Engineer: The target is the serine-protein kinase RsbW from Nocardia: MMIQRPRQAQPSTPLRVRLPAEPRNLVMVRRALRDWLPTTGMASERVDDVVLAVTEVCSNAIEHGYRDRPGTVHVEGWATRSAVHLVVTDHGRWRPPRPDPGEVRGRGLRLVRALVPEVRLETGSTGTSVELRLPLSG

The starting minibinder is: SREAFEELARELEARVEAQGDGLSEDARFLRRNFLRHIRRFRREGTPDAFEKMEELFRRFLSYAGPDDSPAVRFLRELRRVLERRAQ

Predicted starting complex, target first:
Amino acid sequence: MMIQRPRQAQPSTPLRVRLPAEPRNLVMVRRALRDWLPTTGMASERVDDVVLAVTEVCSNAIEHGYRDRPGTVHVEGWATRSAVHLVVTDHGRWRPPRPDPGEVRGRGLRLVRALVPEVRLETGSTGTSVELRLPLSG
Amino acid sequence: SREAFEELARELEARVEAQGDGLSEDARFLRRNFLRHIRRFRREGTPDAFEKMEELFRRFLSYAGPDDSPAVRFLRELRRVLERRAQ
């Protein structure tokens, strides 16, 4: 009898997307994620939430980099047995933070943190990265 | 009351569905996800589900509508009701 095989323990092929930081490229990010995330074994409703969260991070990166020259947005993803990891890196021009805290725009970060349990922000002189960690089991 | 929550959430869902015409691809993406989370809130009724719906509402309004719209007023009322229940 043919029985349904459990998903292999080894990681899926990593996701790697690099594109100009422009709003029109958000649809390409969404498409790439919708194609890739199911290969990690993630349930479809969770896929929708993750696509939404990453889109929001990319949208904030685009706003951060719009000051005269568009930057580049890099999305990397990989899976381990226990989690999916996604890192969005913005290589746009650094600009001083506004009087608000030195975080990705608060509105977008609120939505991201509401959708994803583990969000880590790193900032530096050459850009900003946002890491999302998504446990695959409870 | 629980019936008041359901009525407000159902009204919000209907108003968001009515805003579908003429939207850009990005606005349609946000609308679809907002509708999905309104429906999730209606099923679950938890503060966590409300928070997700509320953040999506704010995101959608920054794209599609003003702060003083009827949808904003309904969401503010929902939040007040939830805050009273969370005691």

Analyst: All structures and changes in binding discussed here are a model's predictions, not experimental observations.

Engineer: The first variant combines F29D and E55L. In binder helix 2, F29 rests against the target's R30, V51, L52 and T55; in helix 3, E55 lies against its R110 and L111. What happens?

Analyst: The pair is expected to hurt badly, and no reliable binding arrangement emerges. Putting a charge on a largely nonpolar patch is probably costly, though either swap could be responsible.

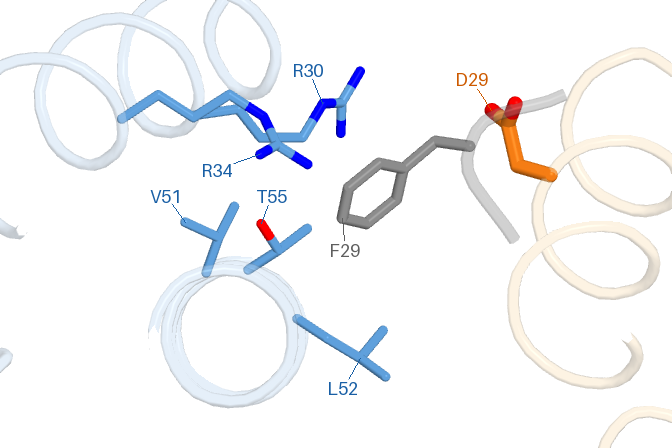
F29D, overlaid on the earlier pose, near target R30, V51, L52 and T55, with the old side chain gray, the new one orange and target residues blue. Throughout, dashed lines are the polar contacts of just the one model drawn; the discussion ignores those that don't recur across predictions.

Engineer: Still from the starting design, what about E55G with S62R? E55 meets target R110 and L111, while S62 only grazes target R107.

Analyst: That is a predicted loss. G55 hardly reaches target L111, and R62 forms a salt bridge with target E63. The cost can't be assigned to either swap alone.

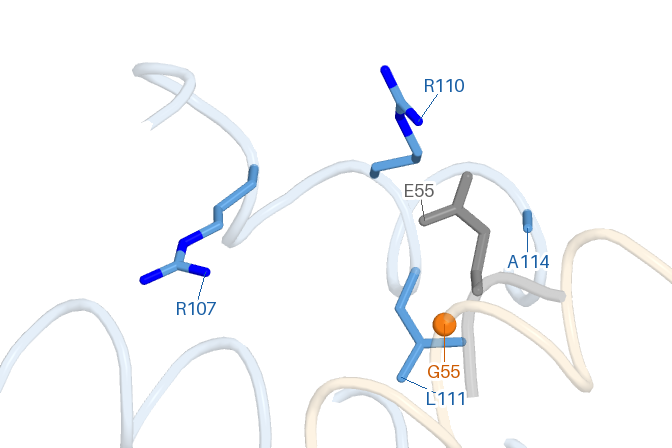
E55G beside target R107, R110, L111 and A114.

Engineer: And F29M alone, replacing the ring that covers target R30, V51, L52 and T55?

Analyst: A large loss is predicted. Methionine keeps three of those partners but misses V51, even as binder L30 gains packing on target L52 and binder E55 on A114. A flexible chain probably fills this patch less well than a broad, flat ring.

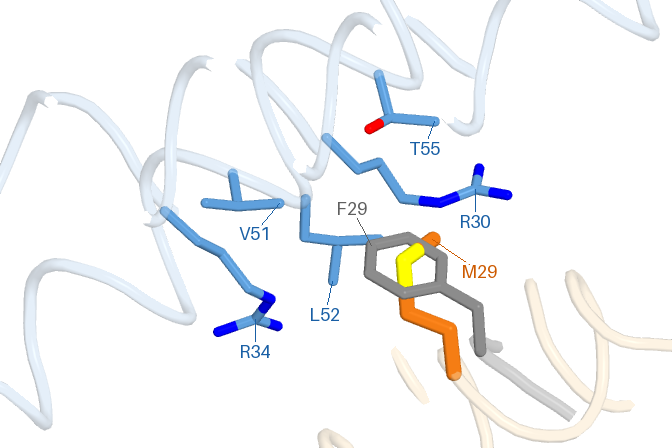
F29M among target R30, V51, L52 and T55.

Engineer: Take F29N with R59D. F29 covers that same patch. R59, in helix 3, packs against target E56 and L111, pairs with E56's charge and hydrogen-bonds to S59.

Analyst: Together they are expected to hurt severely, leaving the binder's placement uncertain. Losing the ring and setting an acid opposite target E56 are both plausible causes.

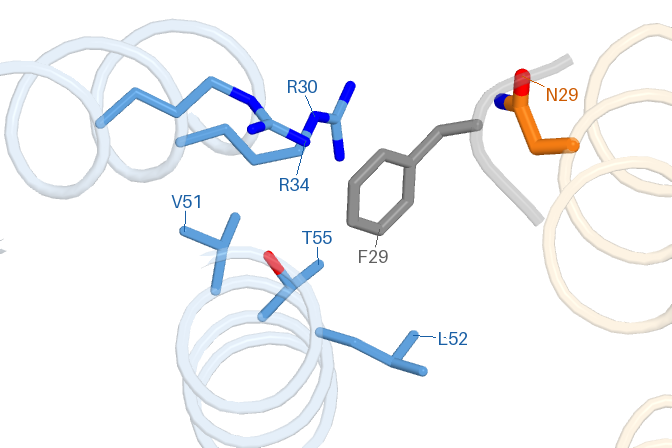
F29N, overlaid on the earlier pose, near target R30, V51, L52 and T55.

Engineer: What if E55D shortens the acid lying against target R110 and L111?

Analyst: The predicted loss is large. Aspartate retains only a faint touch on L111. It may hold its charge near that leucine without reaching R110, but the contacts alone don't explain so steep a drop.

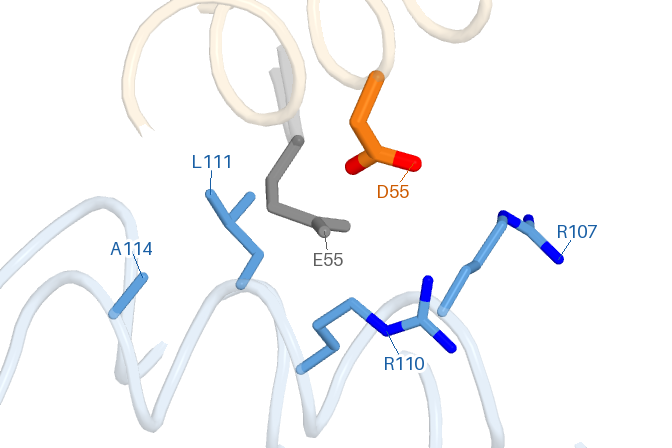
E55D beside target R107, R110, L111 and A114.

Engineer: How do K52I and L56A fare? In helix 3, K52 leans on target A114 and L115, and L56 on target L52 and L111.

Analyst: They are expected to hurt greatly, and the model finds no convincing fit. Both side chains get shorter, which could leave the target's leucines poorly covered.

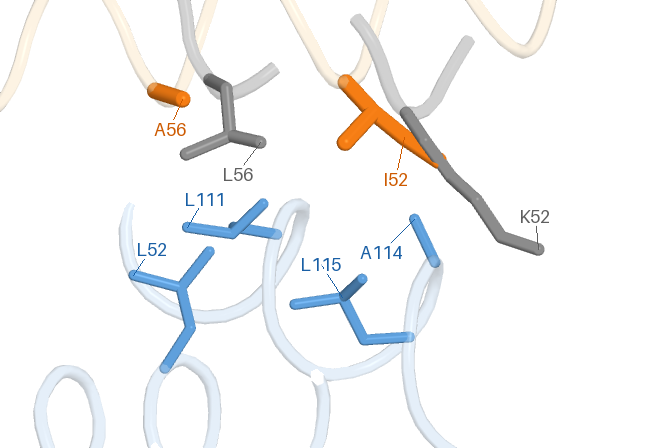
K52I and L56A near target L52, L111, A114 and L115.

Engineer: Consider D26E with L30F, both in helix 2. D26 forms a salt bridge with target R30, and L30 just brushes target L52.

Analyst: This is a predicted gain, and both swaps go into the template, the design that variants are built on and compared with. E26 keeps the bridge, while F30 packs against target L52 and E56. Binder R40 adds a bridge to target E45, and binder K52 gains L111 and a hydrogen bond to A114's backbone, though binder R36 loses its bridge to D48. The larger ring may fill spare room, but the credit belongs to the pair.

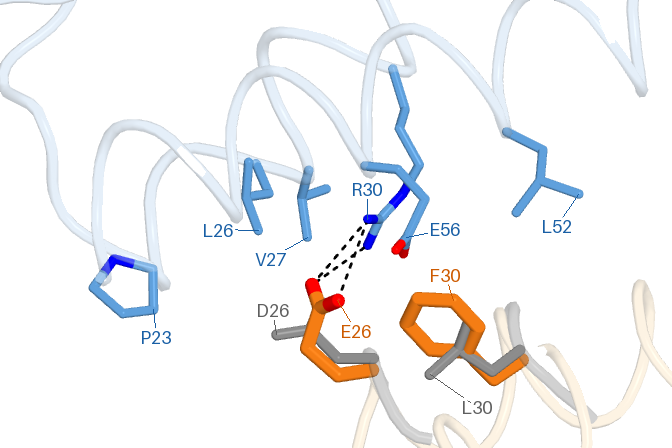
D26E and L30F with target P23, L26, V27, R30, L52 and E56.

Engineer: On that template, what about E26M and R59Q? E26 pairs with target R30, and R59 both packs and pairs with target E56.

Analyst: A large predicted loss, with no dependable position for the binder. Neither new side chain is charged, so neither salt bridge can survive, though they needn't matter equally.

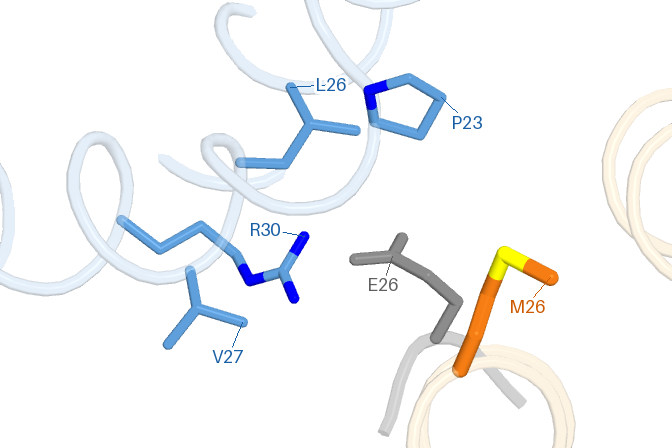
E26M, overlaid on the earlier pose, near target P23, L26, V27 and R30.

Engineer: Then R40N with K52P? R40, in helix 2, bridges to target E45 and D49. K52 contacts target L111, A114 and L115 and hydrogen-bonds to A114's backbone.

Analyst: Those are expected to hurt a great deal. N40 has no lasting partner, P52 only skims L111 and A114, and binder F30 leaves target E56. Proline also lacks a backbone hydrogen-bond donor, so it may distort helix 3.

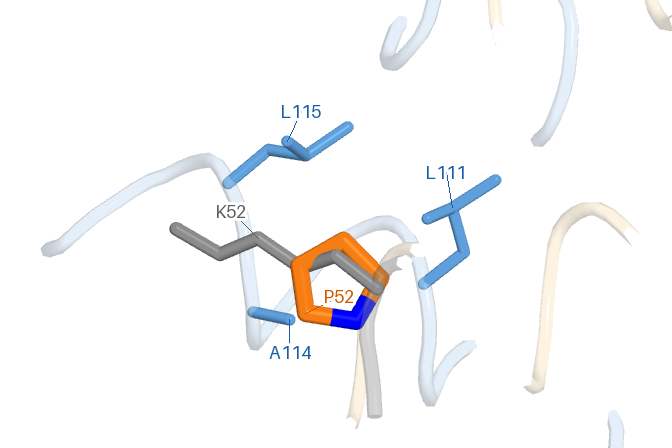
K52P beside target L111, A114 and L115.

Engineer: Suppose E26M comes with R59N, changing the partners of target R30 and E56.

Analyst: The predicted loss is again large, and the complex is too uncertain to read. Neither amide appears to replace arginine here, but both variants carry E26M, so the effects stay entangled.

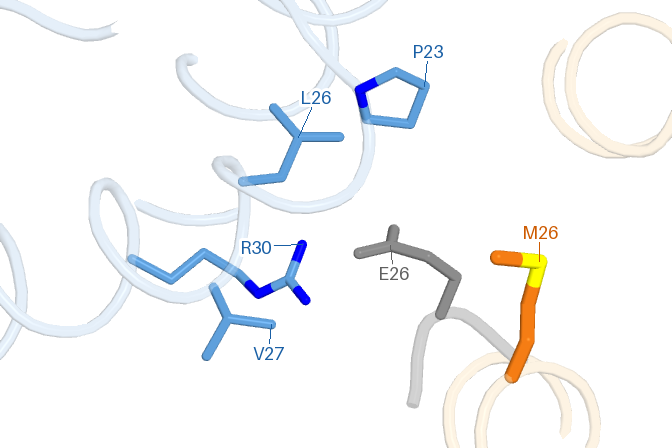
E26M, overlaid on the earlier pose, with target P23, L26, V27 and R30.

Engineer: What of K52Q and R59Y? K52 lies along target L111, A114 and L115, while R59 meets target E56.

Analyst: The combination is expected to hurt heavily, with no trustworthy arrangement found. It removes two long, positive side chains, and tyrosine's inability to form a salt bridge with target E56 may contribute.

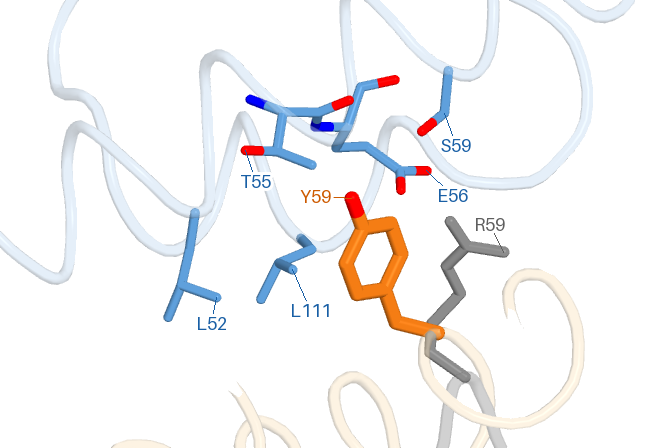
R59Y near target L52, T55, E56, S59 and L111.

Engineer: And D48Q, in helix 3, where the binder's aspartate has no stable contact with the target?

Analyst: It is predicted to be about neutral, so the template stays. Glutamine finds no partner either, which suggests this charge matters little.

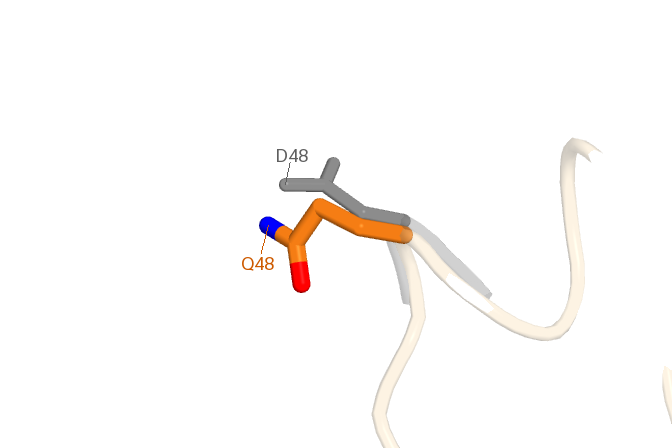
D48Q, with no target residue close enough to draw.

Engineer: What does E26N do by itself, at the salt bridge with target R30?

Analyst: Little change is expected, and it isn't kept. N26 hydrogen-bonds to target R30 and the backbone of P23, and packs on L26. Binder R59 picks up target S59 and E63, F30 shifts from target E56 to T55, and binder R36 and H37 each lose a contact. Hydrogen bonds can apparently substitute for this bridge.

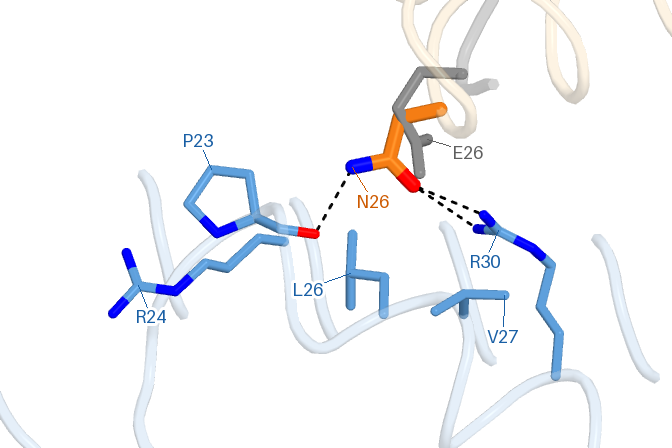
E26N among target P23, R24, L26, V27 and R30.

Engineer: Now E26R with F29Y. E26 pairs with target R30, and F29 sits on target R30, V51, L52 and T55.

Analyst: That brings a large predicted loss. R26 scarcely meets target L26 and S59, and Y29 keeps only R30 and L52. Binder E25 bridges to target R30, but F30 loses its packing and K52 leaves target L111. Repulsion from target R30, a poorly accommodated hydroxyl, or both could unsettle the fit.

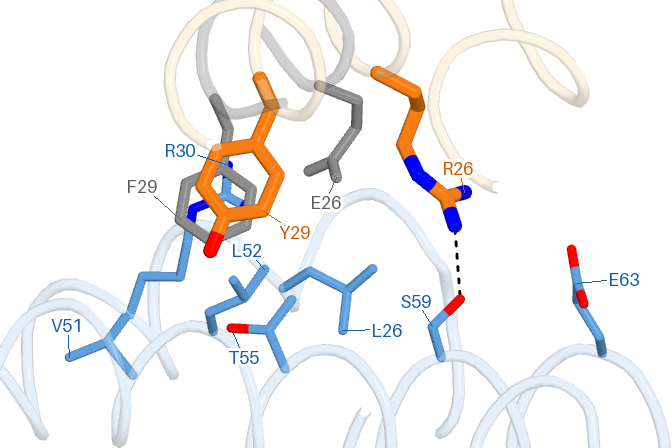
F29Y and E26R with target L26, R30, V51, L52, T55, S59 and E63.

Engineer: How about R36N and R40Q in helix 2? R36 packs on target D48 and bridges to D49; R40 bridges to target E45 and D49.

Analyst: They are expected to hurt considerably. Neither amide holds a target contact, and new contacts from binder E26 and R59 don't compensate. This acidic patch probably needs a long, positive partner.

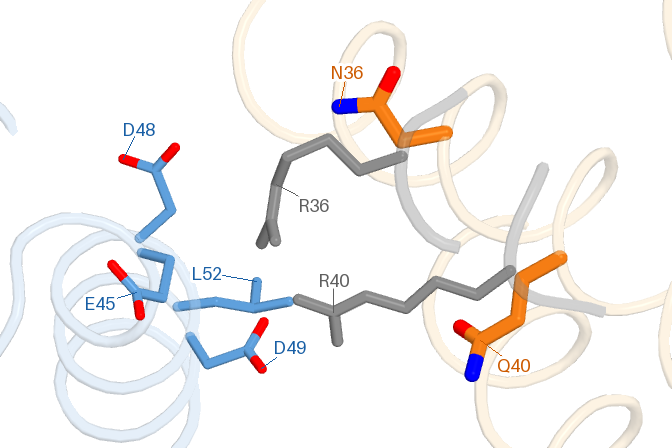
R36N and R40Q near target E45, D48, D49 and L52.

Engineer: What about A4E in helix 1, where the alanine makes no lasting contact with the target?

Analyst: Essentially no change is predicted, and the template stands. E4 also stays clear of the target. Binder R32 no longer sits close to the like-charged target R34, without evident benefit.

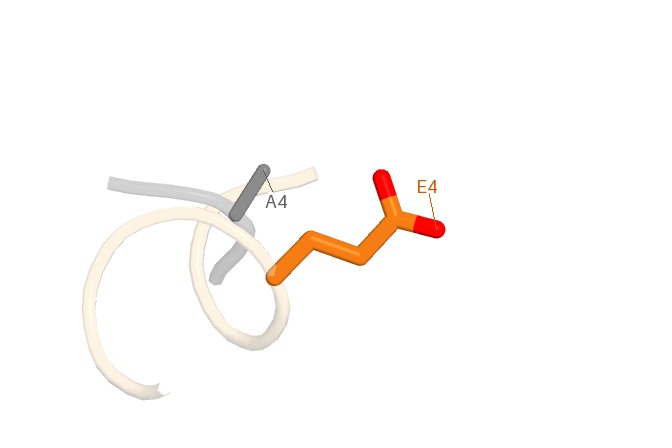
A4E, with the old binder overlaid on the new pose and no target residue near enough to draw.

Engineer: And E55G alone? In this template, E55 bridges to target R110 and packs on L111.

Analyst: It is expected to help, and it joins the template. G55 only grazes target L111, but binder E26 gains packing on target P23 and L26, and F30 moves from target E56 to T55. Binder R36's packing on D48 and H37's hydrogen bond to D49 disappear. Removing the side chain may let the binder settle differently. The earlier predicted loss with E55G involved S62R and lacked D26E and L30F, so either difference could explain the reversal.

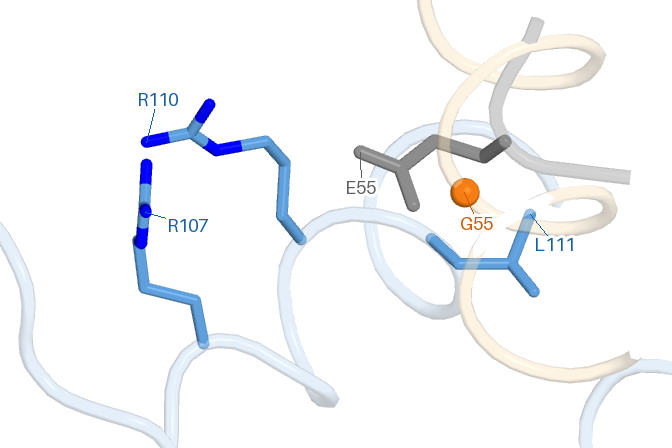
E55G beside target R107, R110 and L111.

Engineer: Which design comes out best overall?

Analyst: The one carrying D26E, L30F and E55G, a predicted gain over the start with a confidently modelled interface: SREAFEELARELEARVEAQGDGLSEEARFFRRNFLRHIRRFRREGTPDAFEKMEGLFRRFLSYAGPDDSPAVRFLRELRRVLERRAQ

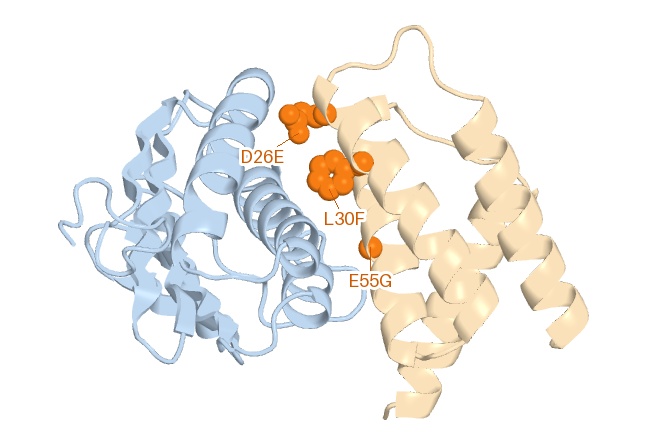
The final complex, with the target pale blue, the binder pale orange and side chains that differ from the start as orange spheres.

Engineer: So what does this target want from a binder?

Analyst: The predictions favor a nonpolar center flanked by matching charges. Binder F29, F30 and L56 cover the target's V51, L52, T55 and L111, with K52 reaching A114 and L115. Phenylalanine at 29 has the most direct support, since even methionine brings a large predicted loss.

Around that center, they favor glutamate or asparagine at binder 26 facing target R30, arginine at 59 facing target E56 and E63, and arginines at 36 and 40 toward the acidic patch around target D49, although only R36 keeps its bridge in the final model. The case for the arginines, K52 and L56 rests on paired swaps, so their individual importance is uncertain.

Position 55 depends on context: glycine is favored alongside E26 and F30, while aspartate is strongly disfavored in the starting design. The predictions argue against shortening the central nonpolar side chains, stripping the arginines or putting proline within helix 3, while the swaps at binder 4 and 48 make little difference.